Nanobody variants against a DUF3168 domain-containing protein from Clostridium

Target sequence: MDIIELVAESLEPLNLDVIYGWYDKNLNDTHITYLEFDNSEGEFANDEATTEEHYITVDLWTKDSSEVTILKKEIKRLLKLGGFFYQDGADQTEPQTDGSILFHITTRWLYEENL

Starting nanobody (VHH) sequence: QLQLQESGPGLVKPSETLSLTCTVSGGPVLTIFSLGGWIRQPPGKGLEWIGHISKSGKTYYNPSLENRVTISVDTSKNQFSLKLSSVTAADTAVYYCARMEWDELLPRVKIVRGQGTLVTVSS

Predicted complex (target, then binder):
């Protein structure tokens, strides 16, 4: 299973830049970053793992406050359709040196991979 | 208060391995609520994520670099490290170590970054 590809495929309908990692070197536009921050063995049979749990953060970055609620809802809908289980999230703001505000919306997800 | 400091050679020859170390002070190098990672900024360009490592030792790399990157952690020295093999002039950049962390009770994300170190790839 390629978690990197699965997240990108799930979010493709948004028609946004969806980038694996923490940063995009060239984007100031609305974009999404995602990464896996942990994984662990899930279920066992005969002392061997039968699943692997993947913990993913999917973050929305935007300077457009009007998009925050709508895009957050759509991200959650698409990832749920992709088989991800929502865990929690946080909305943050980050003042920029040019006076603008960067909105940073974190969502965290579980994906259980059958081994 | 966490502080991160990069160290390593500022000049690397083409085809050799770039090697940097990040020393963490003011707290443990990693917790279950944090990731240690590396980012870089080539001259005149934006930041590029290189990779990161979790407390469990799992590594995650930028696909464009993954064949050349190794990130490791040494908890006894409170450090994590970057090795980037087979460098070219395109790898000239300011390299930053960074730590993404979130609060145990609140999913608030914070990134703490070092001051950065220039690495020049030149003959």
């Amino acid at each position: 299973m390629d978690i990197i590809e699965l997240v990108a495929e799930s979010l493709e309908p948004l028609n946004l830049d969806v980038i694996y990692g923490w940063y995009d070197k060239n984007l100031n536009d609305t974009h999404i970053t995602y990464l896996e921050f942990d994984n662990s063995e899930g279920e066992f049979a005969n002392d061997e793992a039968t699943t692997e749990e993947h913990y993913i953060t999917v973050d929305l970055w935007t300077k457009d406050s009007s998009e925050v609620t709508i895009l957050k809802k759509e991200i959650k809908r698409l990832l749920k359709l992709g088989g991800f289980f929502y865990q929690d999230g946080a909305d943050q703001t980050e003042p920029q040196t040019d006076g603008s505000i960067l909105f940073h919306i974190t969502t965290r997800w579980l994906y259980e991979e059958n081994l | 208060q966490l502080q991160l400091q990069e160290s390593g050679p500022g000049l690397v020859k083409p085809s050799e391995t770039l090697s940097l170390t990040c020393t963490v002070s003011g707290g443990p190098v990693l917790t279950i609520f944090s990731l240690g990672g590396w980012i870089r900024q080539p001259p005149g360009k934006g930041l590029e994520w290189i990779g990161h490592i979790s407390k469990s030792g799992k590594t995650y790399y930028n696909p464009s670099l993954e064949n050349r990157v190794t990130i490791s952690v040494d908890t006894s020295k409170n450090q994590f490290s970057l090795k980037l093999s087979s460098v070219t002039a395109a790898d000239t950049a300011v390299y930053y170590c960074a730590r993404m962390e979130w609060d145990e009770l609140l999913p608030r994300v914070k990134i703490v970054r070092g001051q950065g170190t220039l690495v020049t790839v030149s003959s």

The site on the target combines a loop bearing Trp22, Tyr23 and Lys25 with a strand surface that includes Tyr20, Leu35 to Asn39, Asp88 to Ala90, Gln92, Thr106 and Arg108. In the starting design, the binder's framework meets the loop, CDR1 and CDR2 lie along the Leu35 to Asn39 stretch, and CDR3 reaches from Trp22 across to Gln92. Both chains are numbered sequentially, without an antibody numbering scheme. All structures, and all gains, losses and unchanged results, are computed rather than measured. Each variant is made from and compared with the working design, the best one up to that point.

1. K58R+Y60R+I111S is predicted to be neutral. In CDR2, Arg58 keeps the lysine's hydrogen bond to target Asn39 and adds a salt bridge to Glu36. Arg60 pairs with target Asp2 and Glu36, where the tyrosine simply rested against Glu36, and CDR3 position 111 gives up a marginal contact with target Tyr23. The pose shifts and binder His52 loses its bond to the Glu36 backbone, so losses may offset the new charge pairs. The starting design remains the working design.

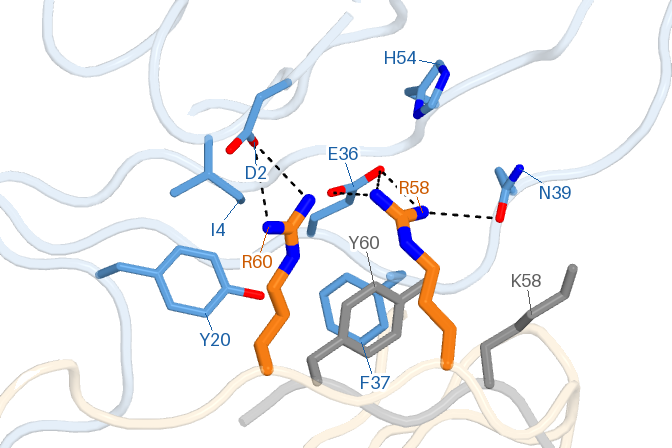
Y60R and K58R near target Asp2, Glu36 and Asn39, with old side chains in gray, new ones in orange and target residues in blue. The close-ups each come from a single predicted structure, whose polar contacts are dashed; only those that persist from model to model count as bonds in the text.

2. Y61A+A98D+P107L is superior by the score. Ala61 in CDR2 drops a faint contact with target Tyr20. In CDR3, Asp98 only grazes target Trp22, against which the alanine sat, and Leu107 covers target Asp88 and Gly89 without the proline's reach to Ala90 and Arg108. The binder repositions, forming hydrogen bonds from its His52 to target Tyr20 and from its Ser54 to target Asp38. This variant alone cannot apportion the gain, and all three substitutions are carried forward.

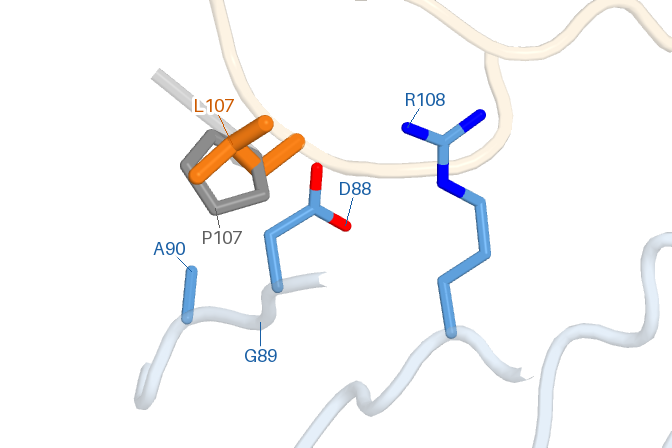
P107L beside target Asp88, Gly89, Ala90 and Arg108.

3. L107Q is expected to give a weaker binder. Glutamine at this CDR3 position stays against target Asp88 but loses Gly89. A glycine leaves the strand surface exposed, and a branched nonpolar side chain plausibly covers it better than a polar amide does. Leu107 is retained.

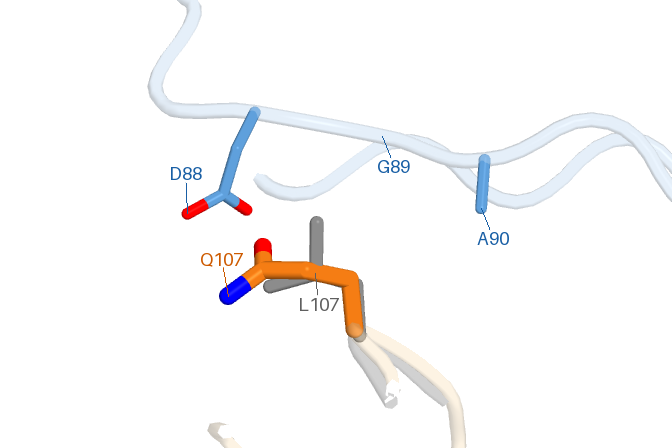
L107Q with target Asp88, Gly89 and Ala90.

4. I111E is predicted to be beneficial. Isoleucine and glutamate both lie against target Trp22, so the local contacts of this CDR3 residue do not explain the gain. Elsewhere, binder Lys58 acquires a salt bridge to target Glu52 and binder Tyr60 settles against Glu36, while binder Ser54 loses some contact with Asp38. Glu111 enters the working design.

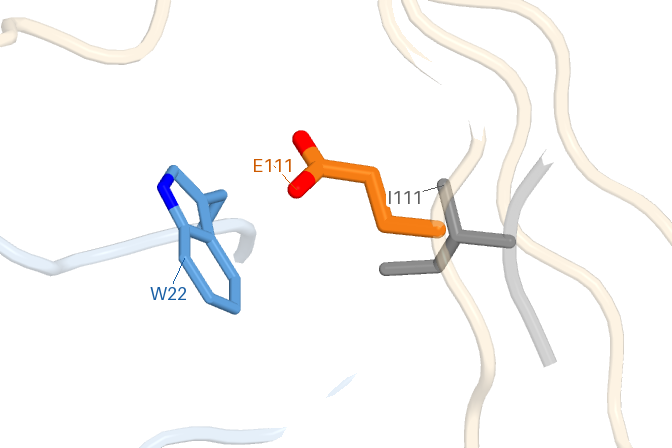
I111E next to target Trp22.

5. K58F+E101I+V109A is inferior by the score. Phenylalanine at CDR2 position 58 cannot replace the lysine's salt bridges to target Glu36 and Glu52. In CDR3, Ala109 keeps target Phe37 but loses the valine's contacts with target Leu35 and Thr57, while position 101 stays peripheral. Lost charge pairing and reduced nonpolar contact are both plausible causes, and none of the substitutions is kept.

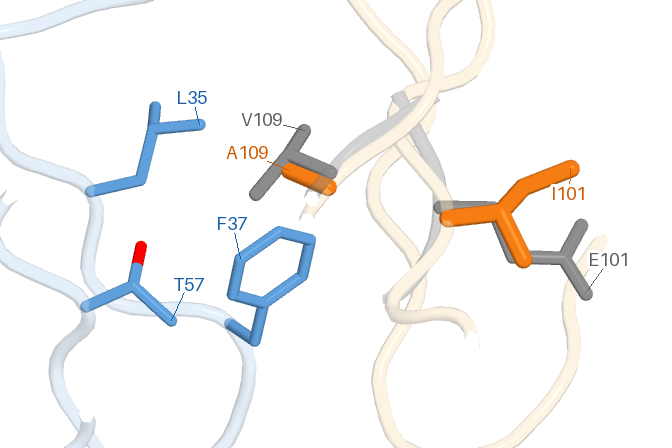
V109A and E101I with target Leu35, Phe37 and Thr57.

6. For F33Y+S54H+E101W, the predicted effect is deleterious. Positions 33 in CDR1 and 101 in CDR3 only skim the target before and after. In CDR2, His54 trades the serine's hydrogen bond to target Asp38 for one to the Glu36 backbone, and the backbones of binder Lys55 and Ser56 also release Asp38. The larger ring may disturb the fit of this turn around the carboxylate. The working design is unchanged.

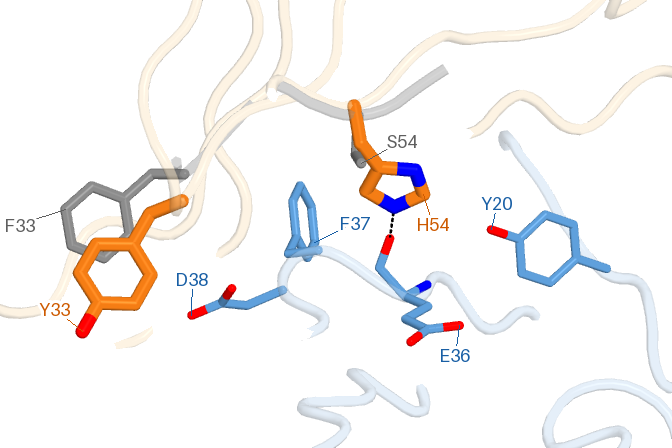
S54H and F33Y near target Glu36, Phe37 and Asp38.

7. L35Y+M100I+W102Y is expected to be a much weaker binder. Tyr35 in CDR1 keeps the leucine's partners and adds a hydrogen bond to the target Glu36 backbone. In CDR3, Ile100 meets target Trp22 and Leu35 as methionine did, while Tyr102 loses target Thr106 and bonds to Asp88. Several CDR2 polar contacts disappear, including the bridge from Lys58 to target Glu52. The new hydrogen bonds apparently do not compensate, and the variant is set aside.

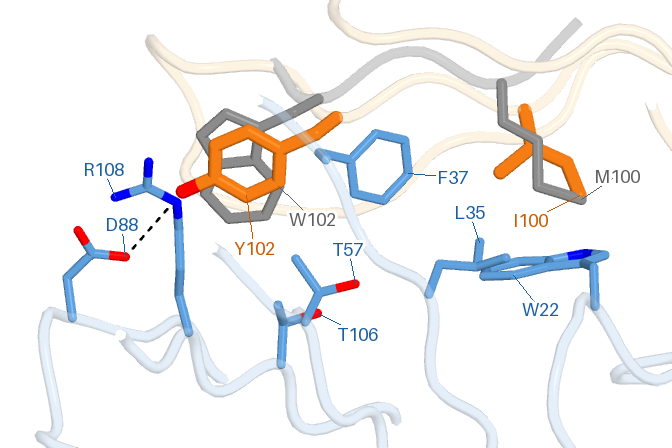
W102Y and M100I among target Trp22, Leu35, Phe37, Asp88 and Thr106.

8. L107P, a return to the starting residue, is predicted to be strongly deleterious. Proline touches more of the target than leucine does, adding Ala90 and Arg108, but the pose shifts and binder Ser54 and Lys55 lose their bonds to target Asp38. Its constrained backbone may hold CDR3 in a shape less suited to the rest of the interface. Leu107 stays, and this result suggests that it contributes to the gain in variant 2.

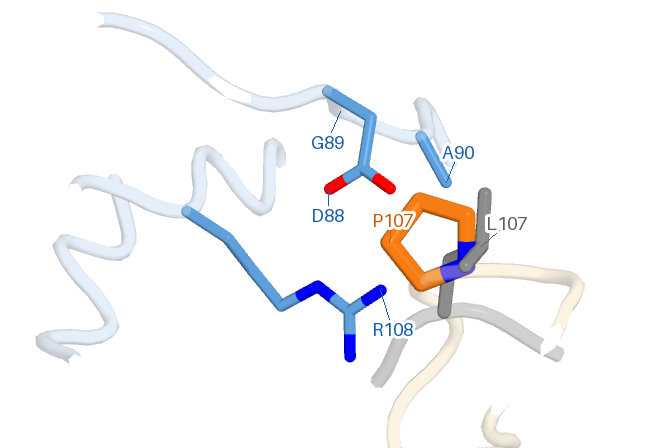
L107P against target Asp88, Gly89, Ala90 and Arg108.

9. F33M+M100G+L107Y is far inferior by the score. The complex cannot be modelled with confidence, so the new contacts are unknown. In the working design, binder Phe33 is peripheral, Met100 lies against target Trp22 and Leu35, and Leu107 covers target Asp88 and Gly89. Glycine at 100 removes a nonpolar side chain and may loosen CDR3, although its effect is not isolated. Nothing is carried forward.

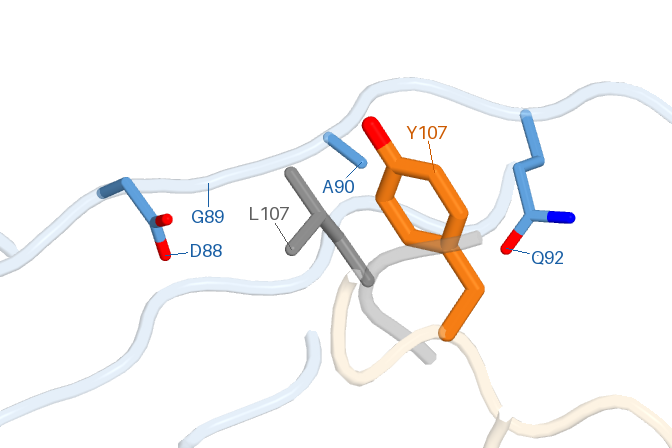
L107Y with target Asp88, Gly89, Ala90 and Gln92.

10. I32F+F33R+L35Y leaves the score essentially unchanged. CDR1 positions 32 and 33 go from glancing contacts to no persistent ones, and Tyr35 meets target Leu35 and Phe37 as the leucine did. The pose shifts, exchanging some CDR2 contacts for others. Tyrosine at 35 is thus tolerated in this combination, which hints that the CDR3 substitutions matter in variant 7. The working design stays as it is.

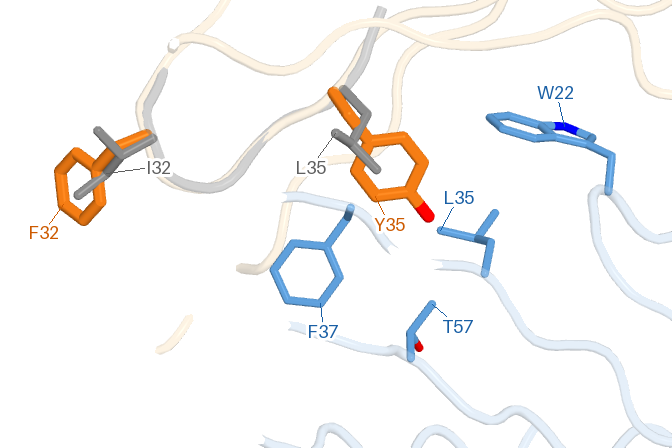
L35Y and I32F near target Trp22, Leu35 and Phe37, with the old binder superposed on the new pose.

11. S34R+K55G+V109I is predicted to be highly deleterious. Arg34 in CDR1 finds no stable partner, and Gly55 in CDR2 lacks the backbone hydrogen bond that lysine made to target Asp38. In CDR3, Ile109 meets target Trp22 in place of the valine's partners Leu35, Phe37 and Thr57. As the binder moves, its Ser54 and Ser56 also let go of Asp38. A more flexible CDR2 or extra bulk at 109 could be responsible, and the variant is dropped.

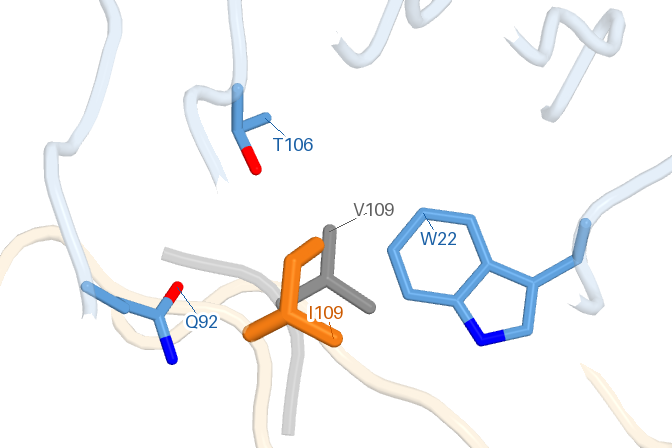
V109I with target Trp22, Gln92 and Thr106, the old binder overlaid on the new pose.

12. K58Q+A61Y+D98A is expected to be a stronger binder. Gln58 exchanges the salt bridges to target Glu36 and Glu52 for hydrogen bonds to the side chain and backbone of Asn39, a pairing that suits an amide able to both donate and accept. The other two substitutions restore starting residues: Tyr61 brushes target Tyr20, and Ala98 again sits against target Trp22. In the shifted pose, binder Leu35, Trp49 and His52 also close around that indole, which probably prefers a methyl neighbour to a carboxylate. All three are adopted, with their separate contributions unresolved.

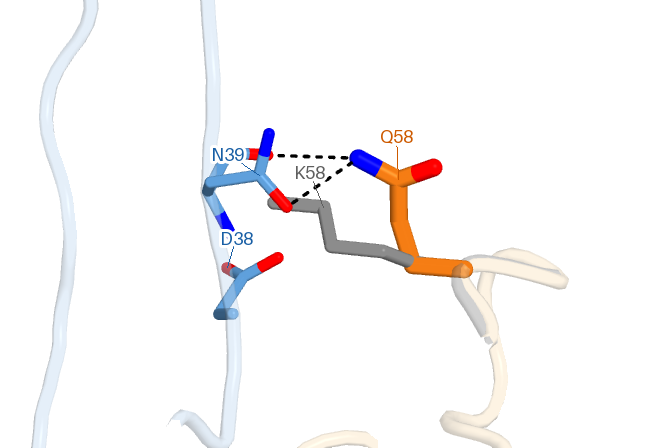
K58Q beside target Asp38 and Asn39, with the old binder superposed on the new pose.

13. R108F is markedly inferior by the score. The binder's arginine, in CDR3, lies along target Gln92, whereas phenylalanine makes only slight contact with Gln92 and Ala90. Other contacts rearrange, with binder Leu35 leaving target Trp22 and binder Met100 leaving Tyr23. A long, flexible, charged side chain appears to suit this polar spot better than a rigid ring, and the arginine is kept.

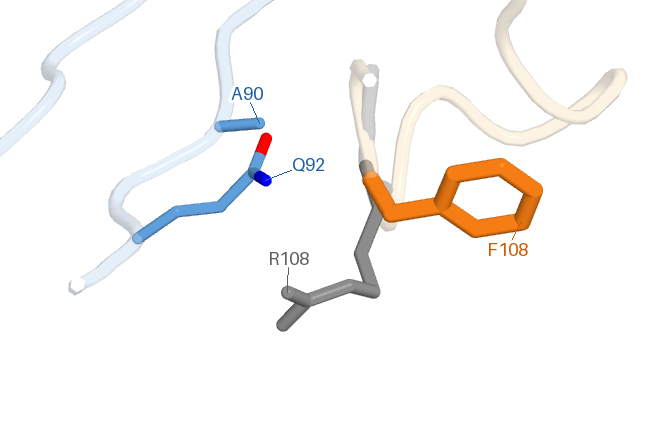
R108F near target Ala90 and Gln92.

14. A much weaker binder is expected from L35V+Q58R+W102Y. The shorter Val35 in CDR1 keeps target Phe37 but no longer reaches Trp22, and Arg58 forfeits the glutamine's bonds to target Asn39 without forming a firm salt bridge. In the altered pose, Tyr102 bonds to target Asp88 but leaves the Gly89 and Ala90 surface that the tryptophan covered. Any of these losses could contribute, and the substitutions are not retained.

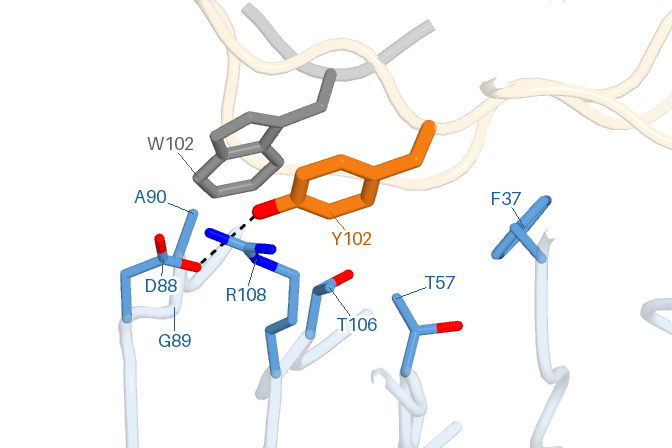
W102Y among target Phe37, Asp88, Gly89, Ala90 and Arg108.

15. Y60R alone is predicted to be strongly deleterious. Binder Tyr60 lies along target Glu36, Phe37 and Asp38 and hydrogen-bonds to Asn39. Arginine instead forms salt bridges with target Asp2 and Glu36, and the pose shifts, taking binder His52 off the Glu36 backbone. The same substitution is part of neutral variant 1, where the tyrosine had less to lose and two other positions also changed. Here the ring's fit along the strand seems worth more than the charge pairs, so Tyr60 remains.

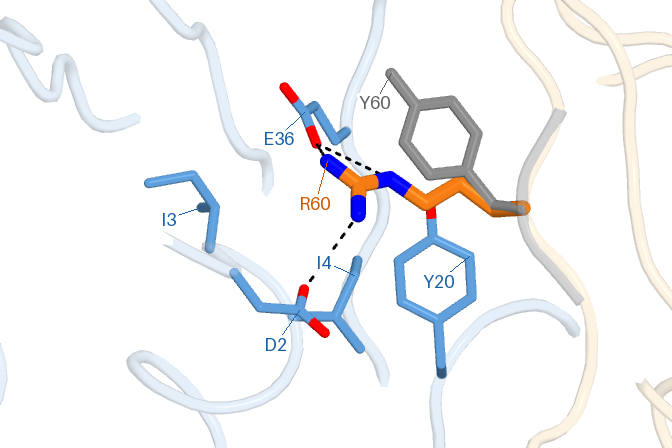
Y60R with target Asp2, Ile4, Tyr20 and Glu36, the old binder overlaid on the new pose.

16. By the score, G36I+Q58Y+V109M is far inferior. Ile36 in CDR1 loses the glycine's slight contact with target Trp22, and Tyr58 touches target Asn39 without the glutamine's hydrogen bonds. Binder Val109 lay against target Tyr23 and Thr106 with its backbone bonded to Gln92, whereas Met109 moves to Phe37 and Thr57. All three substitutions add bulk, which may force the accompanying change of pose. None is adopted.

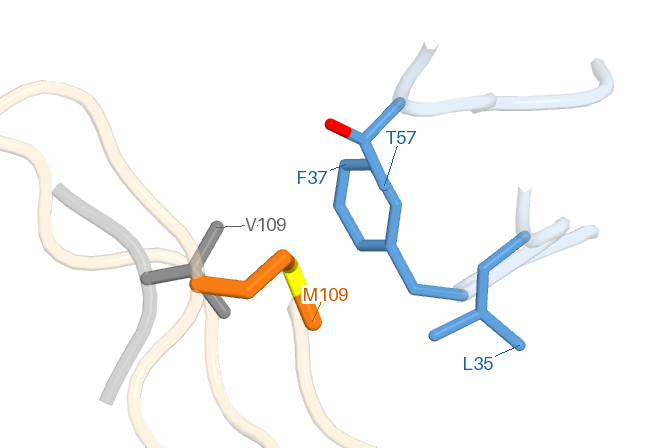
V109M near target Leu35, Phe37 and Thr57, with the old binder superposed on the new pose.

17. Y60R+M100V+E111G is expected to bind much more weakly. The pose shifts, and Arg60 again turns to target Asp2 at the expense of Asn39. In CDR3, Val100 keeps target Trp22 but loses Tyr23, and Gly111 removes the glutamate's hydrogen bond to target Trp22 and its salt bridge to Lys25. Y60R is already damaging alone in this background, so the cost of the other two is uncertain. The working design is unchanged.

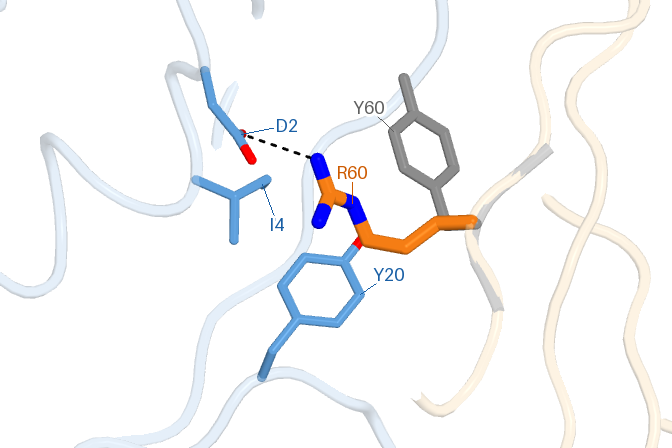
Y60R beside target Asp2, Ile4 and Tyr20, the old binder overlaid on the new pose.

The best design overall is variant 12, which differs from the start by K58Q+P107L+I111E. It is far superior to the start by the score, and its interface is predicted with confidence.

Final sequence: QLQLQESGPGLVKPSETLSLTCTVSGGPVLTIFSLGGWIRQPPGKGLEWIGHISKSGQTYYNPSLENRVTISVDTSKNQFSLKLSSVTAADTAVYYCARMEWDELLLRVKEVRGQGTLVTVSS

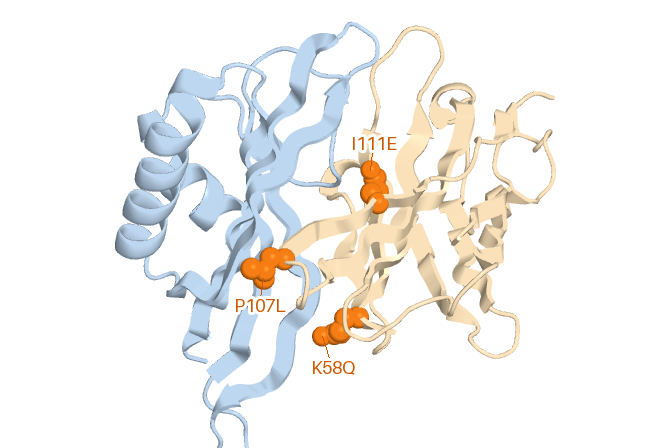
The whole final complex, with the target in pale blue, the binder in pale orange and side chains that differ from the start as orange spheres.

The predictions favor a binder that surrounds target Trp22 with nonpolar and aromatic side chains: Leu35, Ile39, Trp49, His52, a small Ala98 and a long Met100. At the edge of this cluster they favor glutamate at binder position 111, which in the final model bonds to the indole and pairs with target Lys25. Along the target strand from Glu36 to Asn39, they favor uncharged hydrogen-bonding residues in CDR2, an amide at 58 and tyrosine at 60.

In CDR3, the favored arrangement has Trp102 spread over target Asp88 to Ala90, the binder's Arg108 alongside target Gln92, and a compact Val109 whose backbone bonds to that glutamine. Leucine is preferred to proline or glutamine at 107, although that comparison comes from an earlier pose and Leu107 is not a main contact in the final one. The clearest changes to avoid, each tested alone, are Y60R, L107P, R108F and, less severely, L107Q. Shortening Met100 or replacing Trp102 or Val109 also fares poorly, though these are tested only in combinations. An added salt bridge or a wider local contact is not enough when it comes with the loss of hydrogen bonds between CDR2 and the target strand.